Interviewer: How does an antibody grip a surface where charged and polar side chains lie among greasy ones? That is the problem posed by this neomenthol target, a (+)-neomenthol dehydrogenase-like protein from rosids.

The target sequence: MGETAKRYAVVTGANKGIGFEIVKQLASAGIKVVLTARDEKRGLHALQTLKTYGLSDFVAFHQLDVADDASVASLADFVKSQFGKLDILV

The starting antibody Fv: VH: QVQLVQSGAEVKKPGSSVKVSCKASGGTSKYYAISWVRQAPGQGLEYLGEVIMTYGVTNYNKKFKGRVTITADKSTSTAYMELSSLRSEDTAVYYCARSDITLISISYLGPYWGQGTMVTVSS VL: DVVMTQSPLSLPVTLGQPASISCRSSQSLLGSEGQSSLNWFQQRPGQSPRRLIYKASNRASGVPDRFSGSGSGTDFTLKISRVEAEDVGVYYCMQDKFLPLTFGQGTKLEIK

Designer: It has to balance burying hydrocarbon against taking polar groups out of water. All structures and outcomes here are computed predictions, plausible but untested by measurement. Numbering is sequential along each chain. Antibody residues are marked heavy or light, and the rest belong to the target.

Interviewer: What's the binding verdict on heavy Thr58Pro with light Glu33Asn and Phe98Tyr?

Designer: Unfavorable: weaker predicted binding, so the start remains the running best. Light Glu33 originally forms salt bridges with Lys6 and Lys32, and light Phe98 rests against Tyr53 and Gly54. The variant cannot be placed reliably, but losing that negative charge is a plausible cost.

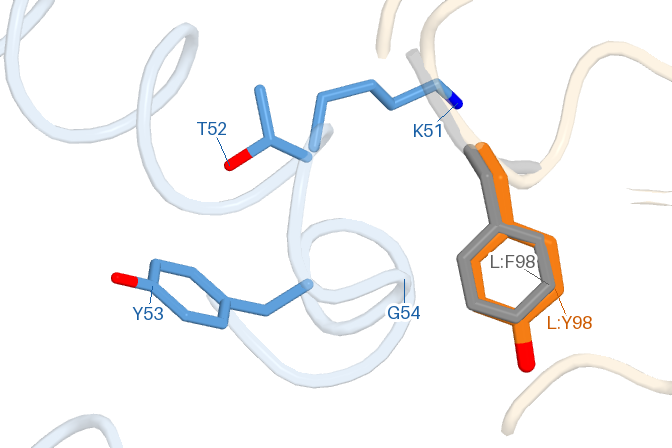
Light Phe98Tyr near target Tyr53 and Gly54, with the old side chain gray, the new one orange and target residues blue. Dashes in these pictures mark polar contacts in a single prediction; the discussion ignores those that don't recur across predictions.

Interviewer: Do heavy Glu50Asn and Ile52Asn compromise binding relative to the running best?

Designer: No, they bring a large predicted improvement, and both carry forward. Heavy 50 gives up its hydrogen bond to Gln48, while heavy 52 shifts from Gln48 to Leu44. The heavy Thr58 backbone now bonds to Gln48, heavy Leu103 meets Glu40, and heavy Ile106 meets Leu47. Removing a charge beside neutral Gln48 may let the helix settle better, though neither replacement is tested alone.

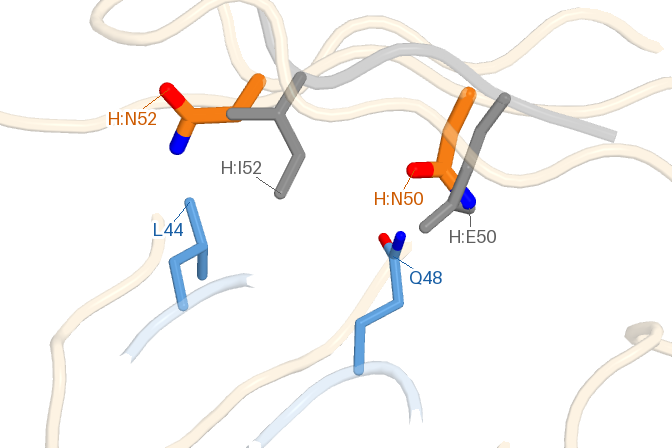
Heavy Ile52Asn and Glu50Asn beside target Leu44 and Gln48.

Interviewer: What outcome is expected from heavy Asn50Thr and Ile104Trp?

Designer: Binding is likely impaired. Heavy 50 loses a marginal contact with Gln48. At heavy 104, isoleucine sits against Ala60 and Phe78, whereas tryptophan spreads across Lys32, Phe58, Val59, Ala60 and Phe83 and hydrogen-bonds to Gln82. However, heavy Leu103 loses its backbone bond to Phe61, and heavy Tyr31 its bond to Glu40. The big ring may gain surface by displacing its neighbors.

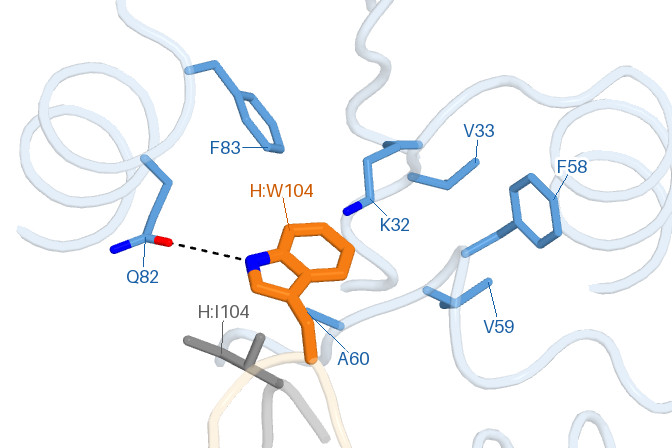
Heavy Ile104Trp among target Lys32, Phe58, Ala60, Gln82 and Phe83.

Interviewer: Frankly, is heavy Asn50Leu with light Lys97His bad news for binding?

Designer: Yes, predicted binding suffers badly. Heavy 50 still only grazes Gln48, and light 97 stays against Gly54, adding a hydrogen bond to its backbone. Heavy Lys30 gains a salt bridge to Glu40, while heavy Asn59 leaves Gln48. These contacts don't explain so large a drop.

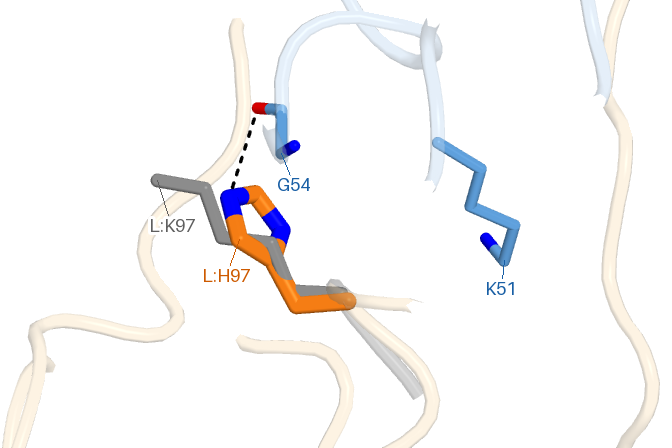
Light Lys97His beside target Lys51 and Gly54.

Interviewer: What's the verdict on light Glu33Asp, Asp96Tyr and Leu99Trp?

Designer: Very unfavorable: much weaker modelled binding, with no dependable placement. In the running best, light Glu33 pairs with Lys6 and Lys32, and light Asp96 with Lys51. Light Leu99 lies against Gln48, Lys51 and Thr52, bonding backbone to backbone with Lys51. A shortened acid, a missing acid and a bulky ring could each disturb this lysine-rich region.

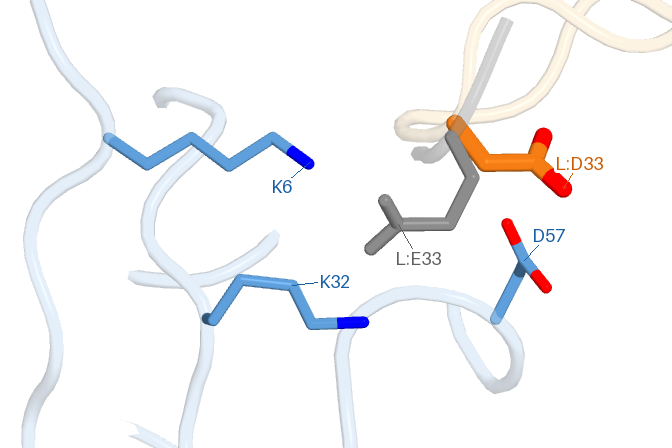
Light Glu33Asp overlaid on the earlier pose, near target Lys6, Lys32 and Asp57.

Interviewer: Do light Ser32Phe, Glu33Trp and Leu99Asp compromise binding?

Designer: Yes, severely in the prediction, and the new pose is uncertain. Light Ser32 normally hydrogen-bonds to Lys32 and Asp57 and nestles against Phe58. Phenylalanine lacks its hydroxyl, tryptophan cannot replace the salt bridges of light Glu33, and aspartate puts a charge where light Leu99 covers the helix. Any of these might contribute.

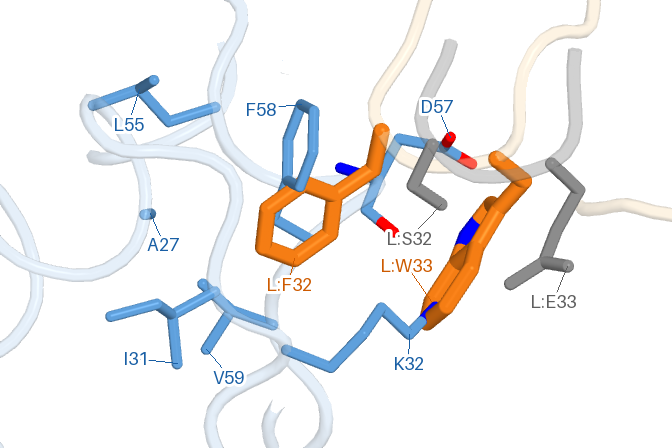
Light Ser32Phe and Glu33Trp overlaid on the earlier pose, near target Lys32, Asp57 and Phe58.

Interviewer: Give me the expected outcome of heavy Tyr55Asp and Asn59His.

Designer: Likely much impaired relative to the running best. Heavy Tyr55 hydrogen-bonds to Glu40 and leans on Glu40 and Lys41, while heavy Asn59 touches Gln48. The variant has no trustworthy pose, but aspartate removes the ring and could repel Glu40.

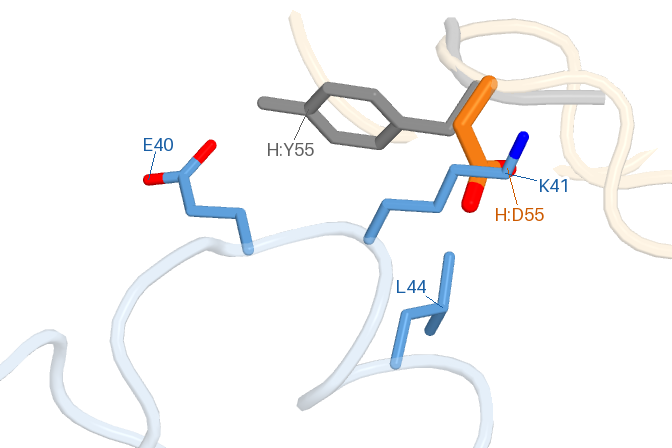
Heavy Tyr55Asp overlaid on the earlier pose, beside target Glu40, Lys41 and Leu44.

Interviewer: Is heavy Leu103Ile with light Lys55Ala and Leu99Val bad news?

Designer: Yes, computed binding falls sharply, and no clear arrangement emerges. Heavy Leu103 ordinarily touches Glu40 and pairs its backbone with that of Phe61, light Leu99 pairs similarly with Lys51, and light Lys55 only brushes Asp57. Isoleucine and valine branch closer to the backbone than leucine does, which might strain those pairings.

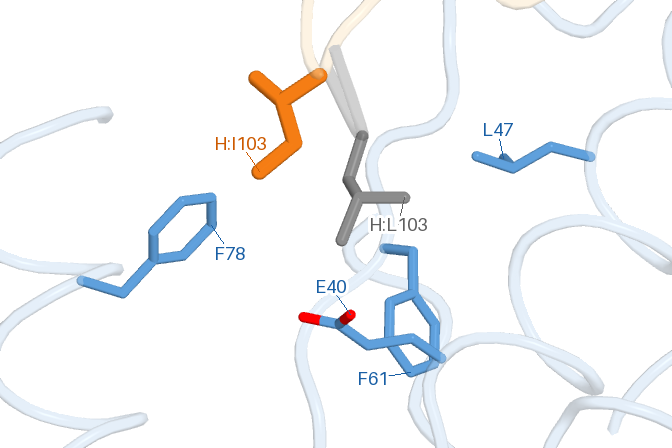
Heavy Leu103Ile overlaid on the earlier pose, among target Glu40, Leu47, Phe61 and Phe78.

Interviewer: What's the verdict on heavy Asn50Ser and Leu103Arg?

Designer: Favorable: stronger predicted binding, making this the running best. Heavy Arg103 trades the Phe61 contacts for a salt bridge to Glu40, and heavy Ile104 now touches both residues. Heavy Ser50 makes no lasting contact, while heavy Asn59 gains a hydrogen bond to Gln48. Heavy Tyr31 and Tyr55 lose their bonds to Glu40. The new charge pair, the smaller serine or both may outweigh those losses.

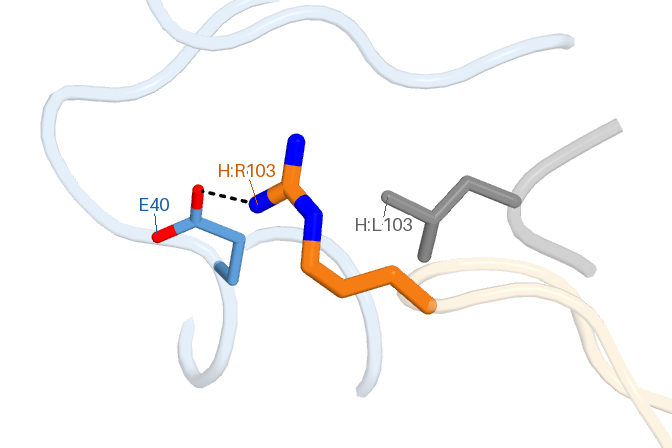
Heavy Leu103Arg beside target Glu40, with the old binder overlaid on the new pose.

Interviewer: Does heavy Ile106Gln with light Lys97Glu compromise binding?

Designer: Yes, it is predicted to weaken greatly, leaving the pose unresolved. Heavy Ile106 lies along Leu47, Gln48 and Lys51 in the running best, and light Lys97 against Gly54. A polar amide may suit that stretch of helix poorly, and the charge reversal could be unwelcome too.

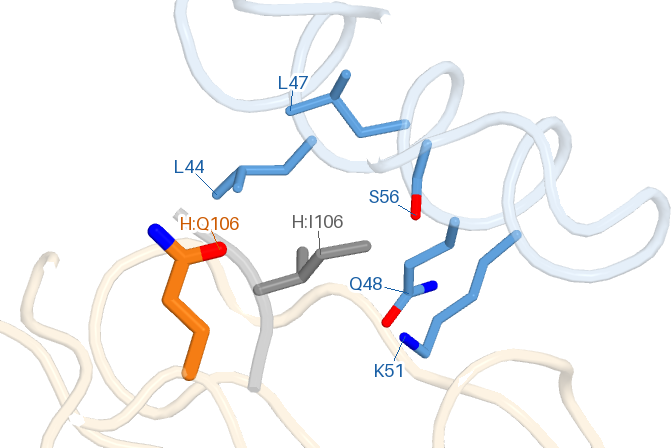
Heavy Ile106Gln overlaid on the earlier pose, near target Leu47, Gln48 and Lys51.

Interviewer: What should we expect from heavy Asn52Ile, Arg103Leu and Leu109Asn?

Designer: Likely improved binding, and all three carry forward. Heavy Ile52 rests on Leu44, which the asparagine was only skimming. Heavy Leu103 gives up the salt bridge but contacts Glu40, Leu44 and Phe61 and regains the Phe61 backbone bond. Heavy Tyr31 bonds to Glu40 again and also covers Leu44. Better burial of Leu44 may help, though heavy 109 could matter indirectly, despite having no persistent contact before or after.

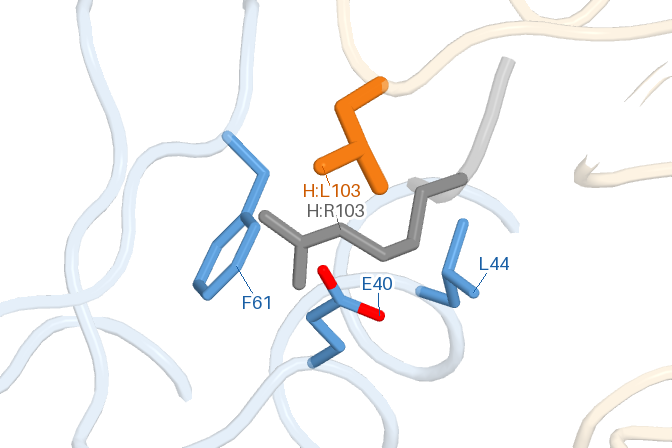
Heavy Arg103Leu near target Glu40, Leu44 and Phe61, with the old binder overlaid on the new pose.

Interviewer: Honestly, are heavy Thr58Pro and Ile106Leu bad news?

Designer: No, the prediction is neutral, and the running best stands. Heavy 58 bonds to Gln48 through its backbone, which proline still manages. Leucine at heavy 106 keeps the Leu47 contact and the backbone bond to Lys51, and also touches Gln48. Proline's tolerance here hints that the light replacements caused the first variant's decline, although the background differs.

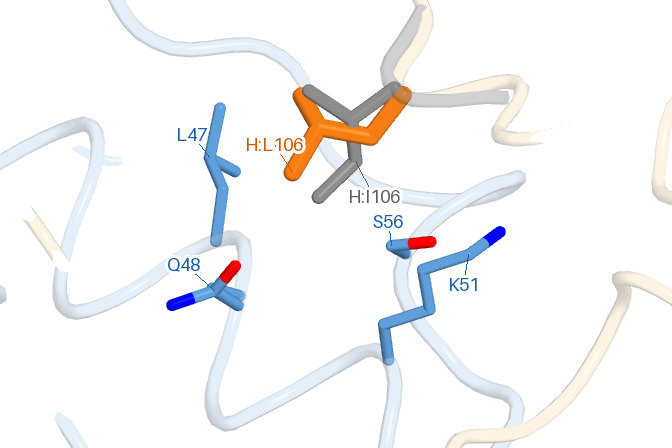
Heavy Ile106Leu beside target Leu47, Gln48, Lys51 and Ser56.

Interviewer: What's the binding verdict on heavy Tyr31Arg and Ile106Ala?

Designer: Unfavorable: weaker computed binding. Heavy Arg31 forms a salt bridge with Glu40 but lacks the tyrosine's contact with Leu44. Heavy Ala106 still touches Leu47 and adds Ser56, yet loses the backbone bond to Lys51. Heavy Thr58 and Tyr108 also lose their bonds to Gln48. A charge pair seems not to compensate for a looser fit along the helix.

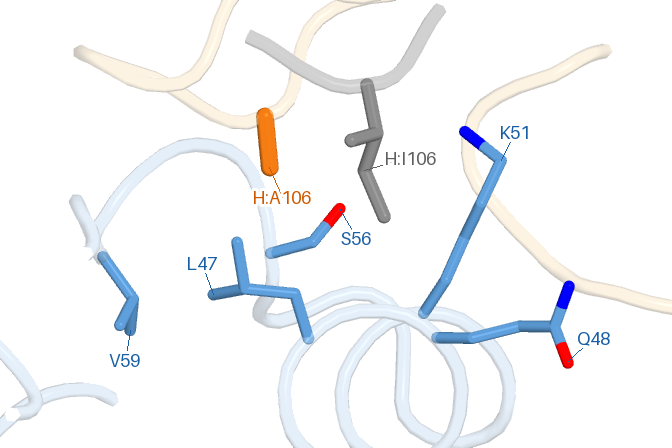
Heavy Ile106Ala near target Leu47, Gln48, Lys51 and Ser56.

Interviewer: Do heavy Val57Ile and Ile106Leu compromise binding?

Designer: No, predicted binding roughly matches the running best, which stays. Heavy 57 keeps His45 and extends to Leu44, while heavy Leu106 again preserves the isoleucine's contacts and adds Gln48. Both positions appear to accept a similar hydrophobic residue, without evident benefit from the extra contact.

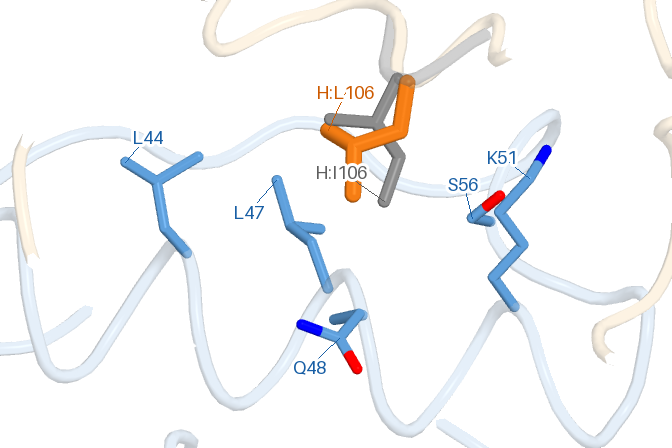
Heavy Ile106Leu with target Leu44, Leu47, Gln48 and Lys51.

Interviewer: What is the expected outcome of heavy Ser50Tyr and Ile104Val with light Glu33Asp?

Designer: Binding is likely far weaker. Heavy Tyr50 presses against Gln48 and hydrogen-bonds to it, where serine hardly reached, but heavy Asn59 loses its contact there and heavy Tyr108 its bond. Heavy Val104 keeps Ala60 and loses Phe78, and light Asp33 engages neither Lys6 nor Lys32. The tyrosine may crowd its neighbors, while the other two replacements each seem a carbon too short.

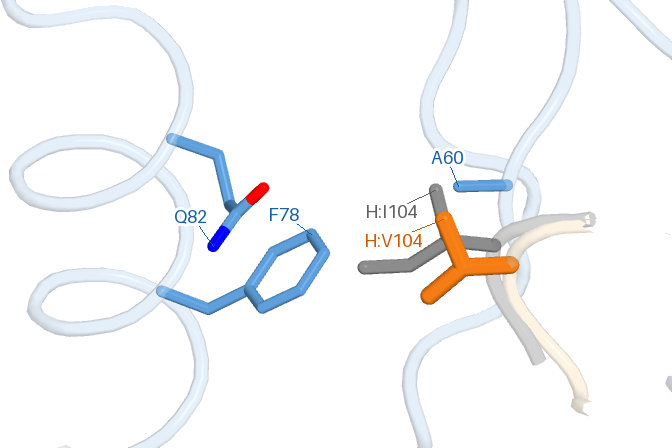
Heavy Ile104Val near target Ala60, Phe78 and Gln82.

Interviewer: Is heavy Ile104Gly with light Phe98Ile bad news for binding?

Designer: Yes, modelled binding suffers. Heavy Gly104 loses Phe78 and merely brushes Val59 and Ala60. Light Ile98 keeps Gly54 but loses Tyr53. Light Lys97 gains a bond to the Gly54 backbone, but those from heavy Thr58 to Gln48 and light Ser32 to Lys32 disappear. Reduced hydrophobic cover at either replaced position could be responsible.

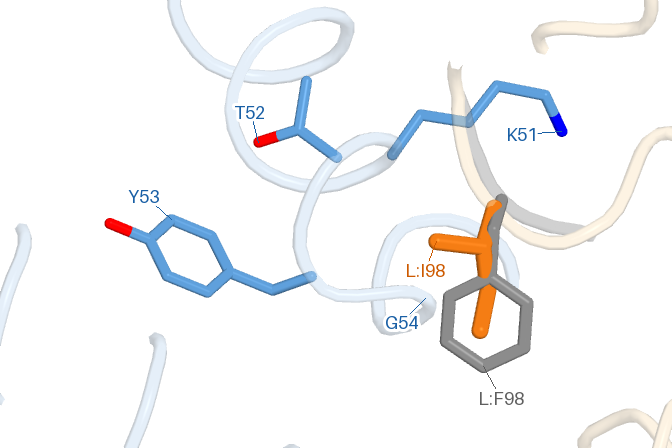
Light Phe98Ile beside target Tyr53 and Gly54.

Interviewer: Which variant ranks highest overall?

Designer: The one produced by heavy Asn52Ile, Arg103Leu and Leu109Asn: VH: QVQLVQSGAEVKKPGSSVKVSCKASGGTSKYYAISWVRQAPGQGLEYLGSVIMTYGVTNYNKKFKGRVTITADKSTSTAYMELSSLRSEDTAVYYCARSDITLISISYNGPYWGQGTMVTVSS VL: DVVMTQSPLSLPVTLGQPASISCRSSQSLLGSEGQSSLNWFQQRPGQSPRRLIYKASNRASGVPDRFSGSGSGTDFTLKISRVEAEDVGVYYCMQDKFLPLTFGQGTKLEIK

Its predicted binding is far better than the start's. Because heavy 52 and 103 return to their starting residues, its only net replacements are heavy Glu50Ser and Leu109Asn.

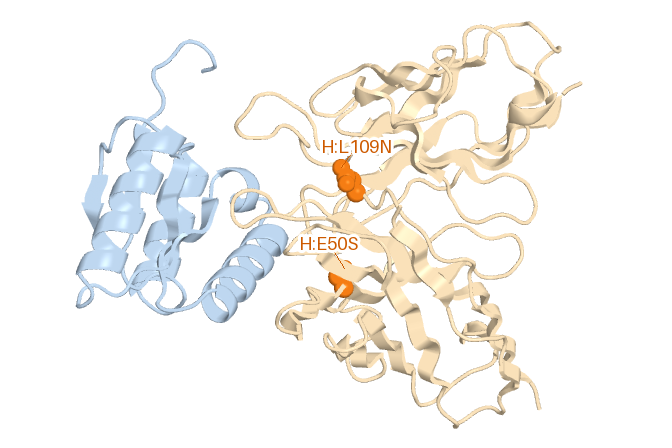
The whole final complex, with the target pale blue, the binder pale orange and side chains that differ from the start as orange spheres.

Interviewer: So what does this target want from a binder?

Designer: The predictions favor hydrophobic cover along the helix, edged with hydrogen bonds. Tyrosines at heavy 31 and 55 bond to Glu40 and join heavy Ile52 over Leu44, while medium aliphatic side chains suit heavy 57 and 106. A small, neutral residue at heavy 50 appears to leave Gln48 available to heavy Thr58, Asn59 and Tyr108. Heavy Leu103 pairs with the Phe61 backbone, and heavy Ile104 spans Ala60 and Phe78.

On the light chain, they favor a small hydroxyl at 32 for Asp57 and Lys32, glutamate at 33 to reach Lys6 and Lys32, an aromatic ring at 98 against Tyr53, and Asp96 and Leu99 at the target's Lys51.

They argue against bulk at heavy 50, a much larger or smaller side chain at heavy 104, an acid facing Glu40, and a shortened or neutral light 33. Since every variant combines replacements, each of these preferences remains an inference.